Side-chain preferences of a minibinder modelled against RsfS

A loop tyrosine, offering both an aromatic face and a hydrogen-bonding hydroxyl, distinguishes the site considered here on ribosomal silencing factor RsfS from Actinomycetota. The binder is a three-helix protein of 67 residues. Every structure described, and every gain, loss or tie, is computed rather than measured.

Target sequence: MKSQWIELALQAINDKLGEETSVVDVGDVIGITDHFVITCGRNTRQVRAIVEEIEDAIKKGTGPSPRRIEGLTDFKWVLMDYGDFVVHVFDLKEHEHYQLDKLWSDAPTEKIV

Starting binder sequence: MNIPEGIAKGILSLFKERGNVSLEATRKTYRMLLKIKEFAKENMPKFDMKATLKEADKALDYVKQFL

Predicted complex (target, then binder):
Amino acid sequence: MKSQWIELALQAINDKLGEETSVVDVGDVIGITDHFVITCGRNTRQVRAIVEEIEDAIKKGTGPSPRRIEGLTDFKWVLMDYGDFVVHVFDLKEHEHYQLDKLWSDAPTEKIV
Amino acid sequence: MNIPEGIAKGILSLFKERGNVSLEATRKTYRMLLKIKEFAKENMPKFDMKATLKEADKALDYVKQFL
């Protein structure tokens, strides 16, 4: 039961060349949202570009604004809360350092090529 | 702020923003925060996870009130 807005987010991520992109079904794992959409930018400037494109694409598709956004001070990790799904945009180097996939390894994950 | 620290803060923020969270959703959130804490402990020799542990404990203490 993926939100229709996730597809617009994925297109925006692709348009801005996001890397290591995945959709994680966290509904049975966390219980406060249904999906995480995860992607990385090569640097903080690209992280910002990805975040802005996601917000713009969903808005243009007549979707909602994020309920809140966190991480806009340094763009090393940005959280965009859309309610039914949450977008995480990481700086790639920070993501690689921590091997964050372990945190939701038990959740169904679709890796986007 | 390191990324696992940010994830713990983000989960707490999501929990606070939802309101009227069911007991089952509260239990799941608590379990995920425990996973972040265990992740931090496992990675402590390799990375400085003190801030992550602190945020995870803060989030656990808050969420526990609703169990």

Besides this tyrosine, Y98, the target presents hydrophobic loop residues (V29, I30, I32, L100), helical L103 and W104, and strands bearing R68, E70, W77 and D81. Each round mutates the parent sequence, meaning the best binder so far, and only improvements are carried forward.

Consider first G10I, M32I, K35H and F39W. Predicted affinity is lowered, and no reliable pose emerges. In the parent sequence, K35 forms a salt bridge with target D106, while F39 lies against the target's Y98 to L103 segment. Mostly neutral histidine and bulkier tryptophan may disrupt these contacts, but neither mutation is isolated.

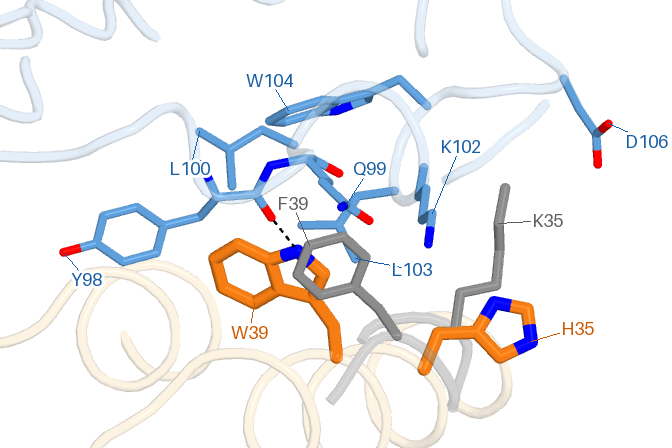
Binder mutations F39W and K35H, with old side chains gray, new ones orange, and target residues including Y98, L103 and D106 blue. The close-ups each come from a single predicted structure, whose polar contacts are dashed; only those that persist from model to model count as bonds in the text.

For P4V, V21I, M32F and M44L in round two, the modelled interface is likely better than that of the parent sequence. M32 touched target I30 and W104, whereas F32 meets V29, I30 and L103. Binder L44 gains target Y98, although V4 loses L100 and I21 only grazes I32. Better hydrophobic coverage may explain the gain, and all four mutations are kept.

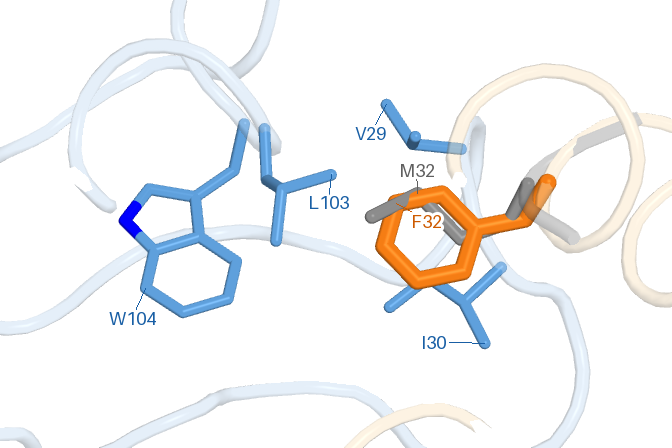
M32F beside target V29, I30, L103 and W104.

With I7A and T29K in place, the binder is predicted to underperform the parent sequence. The shortened residue 7, in the first helix, no longer reaches target W104. In the second helix, K29 rests on target I32 but gives up threonine's hydrogen bonds to the I30 backbone. Either loss could be responsible.

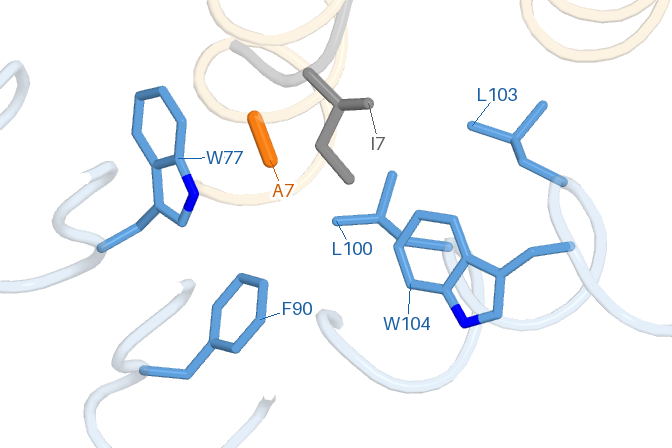
I7A among target W77, L100 and W104.

Round four brings S13R and F32M, and computed affinity falls. Where S13 brushed target R68 and E70, arginine forms a salt bridge with E70 but also approaches positively charged R68, so repulsion may offset the attraction. Binder M32 meanwhile loses phenylalanine's contact with target V29.

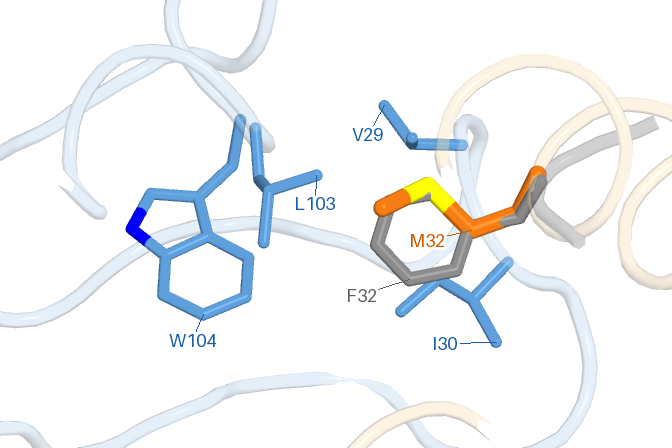
F32M facing target V29, I30, L103 and W104.

The interface predicted for L14F and F39Y is likely worse than that of the parent sequence. Binder L14 fits against target I32, D81 and V86, while phenylalanine keeps only I32, suggesting a poorer shape match. Y39 retains target K102 and L103 and adds a hydrogen bond to the Y98 backbone, which does not rescue the pair.

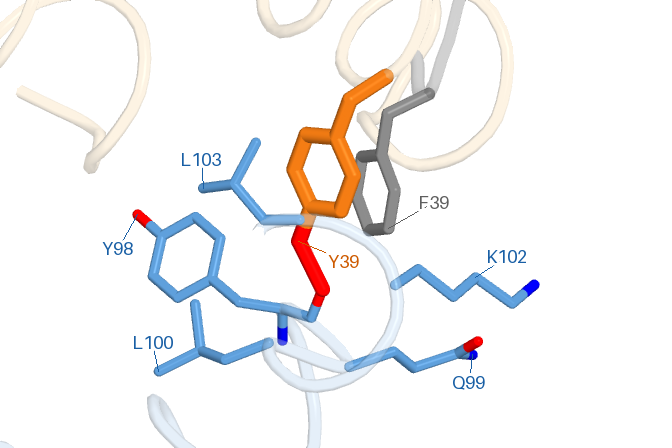
F39Y near target Y98, K102 and L103.

Carrying I11Y and R18K, the binder of round six is expected to trail the parent sequence. Y11 extends its contacts from target I32 to I30 and F36. Binder R18, however, bonded to the target backbone at I32 and G83 and paired with D81, and lysine keeps only the I32 bond. Its single amine probably cannot replace arginine's spread of hydrogen-bond donors.

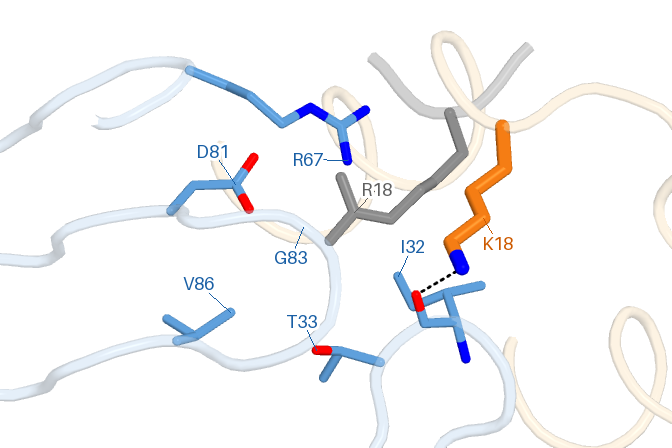
R18K with target I32, D81 and G83.

Consider next I3V, A25V, L44V and D48E. Predicted affinity is essentially unchanged, so none is kept. V3 loses target E94 but preserves its hydrophobic partners, V25 adds target I32, and binder positions 44 and 48 still meet target Y98. The salt bridge from R18 to target D81 disappears without a net cost, which cautions against blaming that bond alone for the previous result.

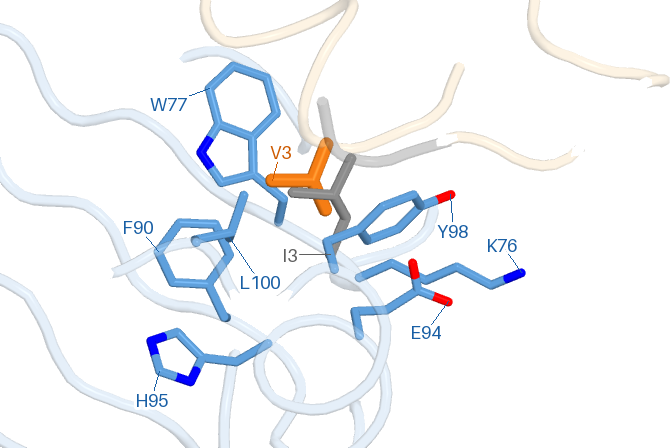
I3V among target W77, F90, E94 and Y98.

For E17Q and P45N in round eight, the modelled interface is likely far better, and both enter the parent sequence. E17 scarcely reached target R68, whereas neutral glutamine lies against it. Loop position 45 has no stable target contact before or after. Elsewhere, binder M1 and K9 replace I3 on target W77, and N2 gains a hydrogen bond to target Y98. Removing proline may relax the loop, but the contacts do not clearly explain so large a gain.

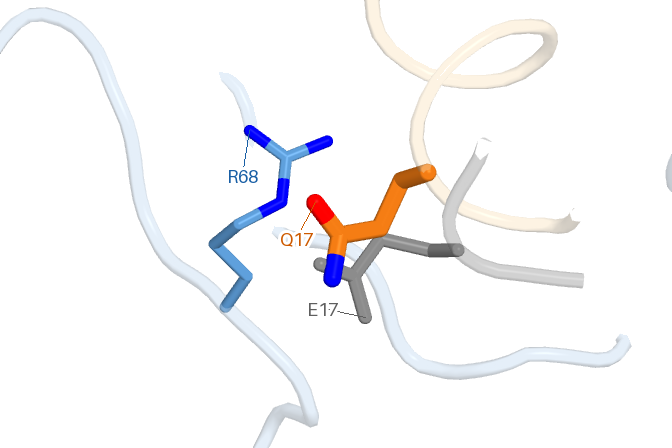
E17Q next to target R68.

With K46E and A51V in the third helix, the binder is predicted to fall far short of the parent sequence. Neither position holds a target contact in either design, yet the binder's N-terminal contacts revert, with I3 returning to target W77 in place of M1 and K9. Any effect of the reversed charge or the branched valine is presumably indirect.

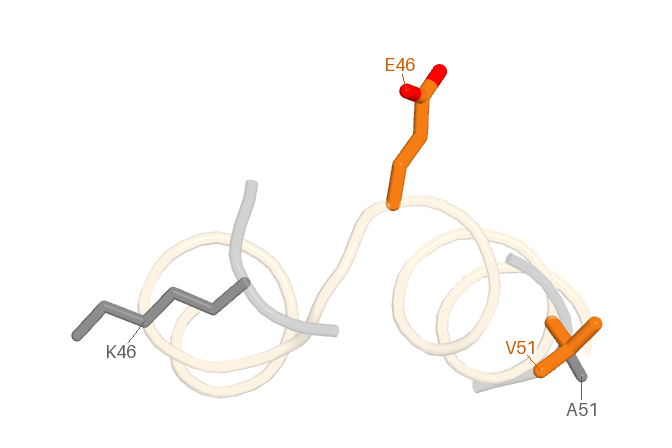
K46E and A51V, with the old binder laid onto the new pose and no target residue near enough to draw.

Round ten combines S13N, A25Y, T29S and F32I. Computed affinity drops sharply, and the binder cannot be placed with confidence. In the parent sequence, S13 bonds to target R68 and E70, while A25, T29 and F32 line the target loop from V29 to G31. Tyrosine may be too large for alanine's place against target G31, although any of the four could contribute.

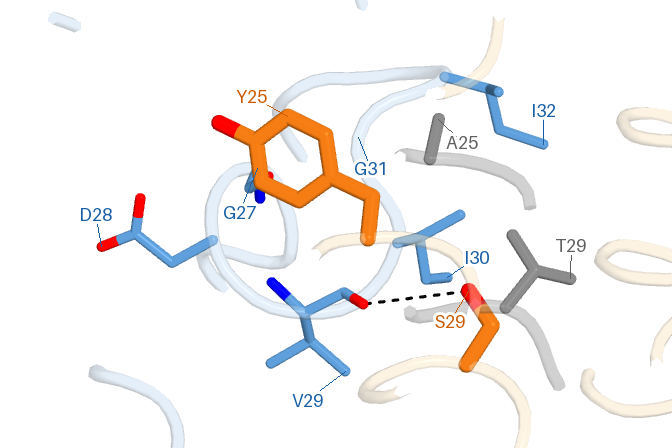
A25Y and T29S along the target loop from G27 to I32.

The interface computed for E38K and Q65K is likely equal to that of the parent sequence, which stays. These positions, in the second and third helices, make no lasting target contact before or after mutation. Added positive charge appears to be tolerated there.

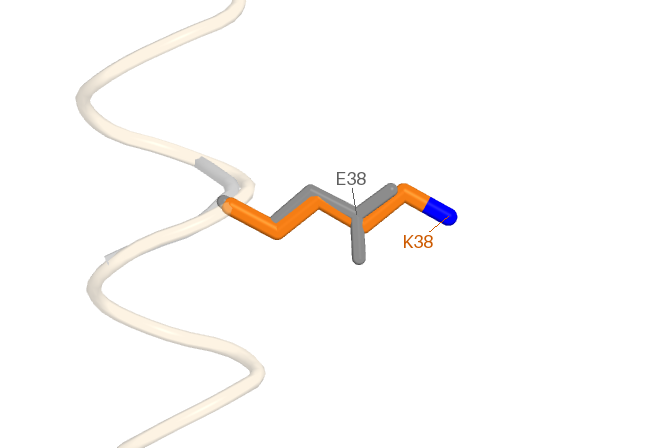
E38K, with no target residue close enough to show.

With N2V and I36M in place, the binder is expected to do far worse than the parent sequence. N2 both touched and hydrogen-bonded to target Y98, whereas valine, lacking a polar side chain, merely skims target H95 and E96. M36 makes firmer contact with target L103 than isoleucine did, but binder F39 loses that same partner, perhaps through competition for space.

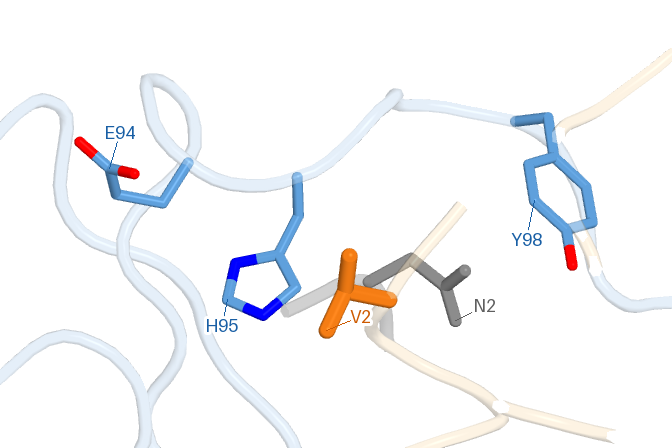
N2V near target E94, H95 and Y98.

Consider N20G and M49R in round thirteen. Predicted affinity is raised, and both are retained. Loop position 20 remains free of stable target contacts, and R49 gives up methionine's contact with target Y98. That tyrosine also loses binder N2 and F47, but gains packing from L44 and hydrogen bonds from N45. The benefit may come from this exchange of partners, or from glycine easing a turn.

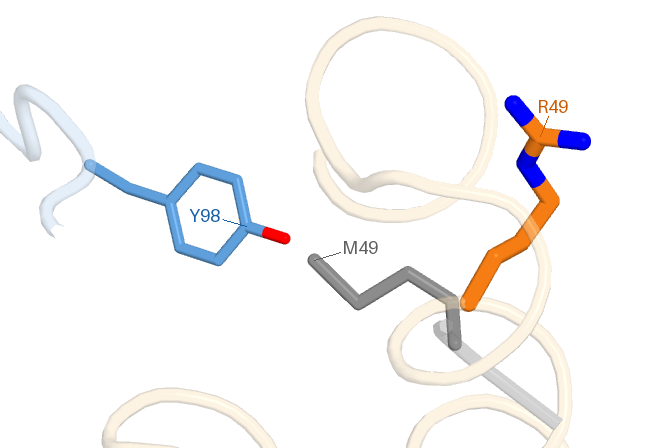
M49R and target Y98.

For G6F and I7L, the predicted interface is likely far worse than that of the parent sequence. G6 sat lightly against target W77, H88 and F90, whereas phenylalanine meets target E70, G71, W77 and L79, and the pose shifts. Binder residue 7 moves from target W104 to W77, which M1 and K9 leave, and S13 loses its bond to target E70. The added bulk plausibly displaces the first helix.

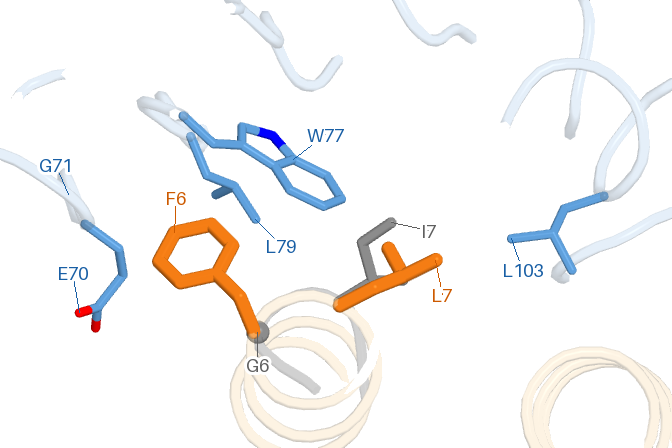
G6F and I7L near target E70, W77 and L79, with the old binder laid onto the new pose.

With T29N and F32M, the binder is predicted to match the parent sequence, and neither is adopted. Asparagine preserves the hydrogen bond to the target I30 backbone that lysine lost earlier. M32 loses target I30 but keeps V29, L103 and W104, while N29 now leans on I30 and may compensate. An aromatic ring at binder position 32 thus seems dispensable in this setting.

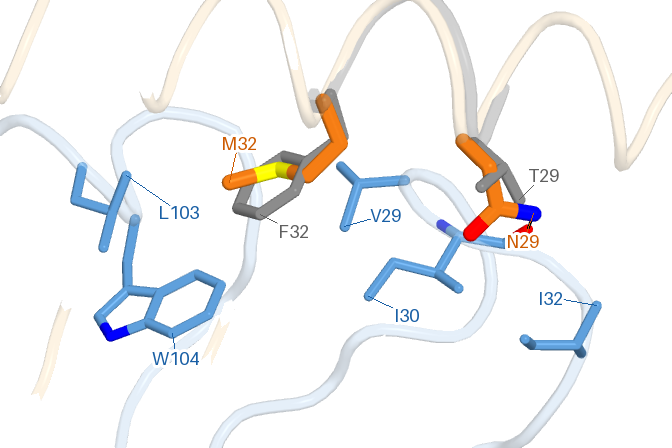
F32M and T29N beside target V29, I30, L103 and W104.

Round sixteen introduces I11V, R18M, F39W and L44A. Predicted affinity is greatly lowered, with no dependable pose. Methionine cannot reproduce the polar side-chain contacts of R18, and the smaller residues at 11 and 44 may withdraw from target I30 and Y98. F39W again accompanies an uncertain pose, though it is never tested alone.

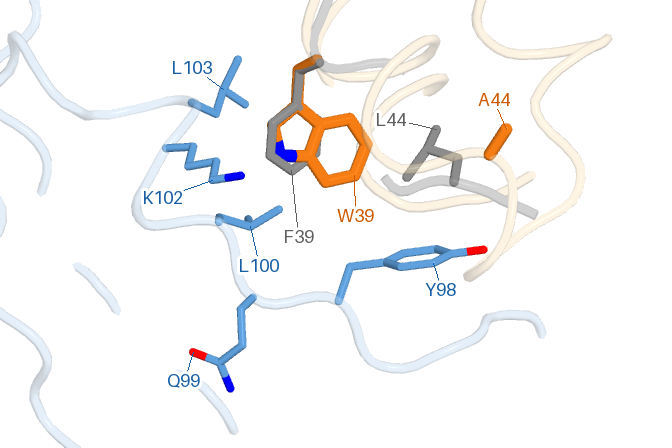
F39W and L44A near target Y98, L100 and L103, with the variant laid onto the earlier design's pose.

The best design overall comes from round thirteen and carries P4V, E17Q, N20G, V21I, M32F, M44L, P45N and M49R. It is predicted to bind far better than the starting design, with a confidently modelled interface.

Final binder sequence: MNIVEGIAKGILSLFKQRGGISLEATRKTYRFLLKIKEFAKENLNKFDRKATLKEADKALDYVKQFL

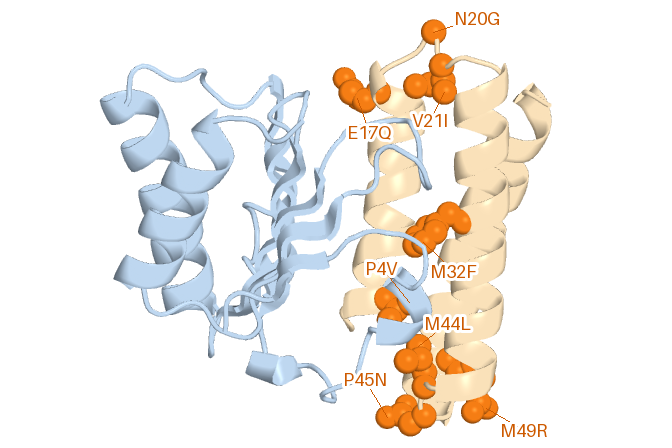
The final complex, with the target pale blue, the binder pale orange and side chains that differ from the start as orange spheres.

Against this target, the predictions favor a hydrophobic centre of well-sized side chains: binder I7 on target W104, L14 between target I32 and the strands, F32 spanning target V29, I30, L103 and W104, and F39 against target L100, K102 and L103. Methionine can serve at position 32 alongside N29. Around this centre they favor polar partners, with binder S13 and Q17 at target R68, R18 bonding to the target backbone at I32 and G83, threonine or asparagine at 29 bonding to that of I30, and K35 pairing with target D106. Target Y98 is best served by packing from binder L44 and hydrogen bonds from N45 and D48.

The predictions disfavor bulky aromatics at binder positions 6, 14 and 25, larger rings at 39, isoleucine at 32, arginine at 13, lysine at 29, and replacement of I7 or R18. They also disfavor the pairs N2V with I36M and K46E with A51V, although the latter lies outside the contact surface. Because every round changes several residues, each single-position preference remains an inference.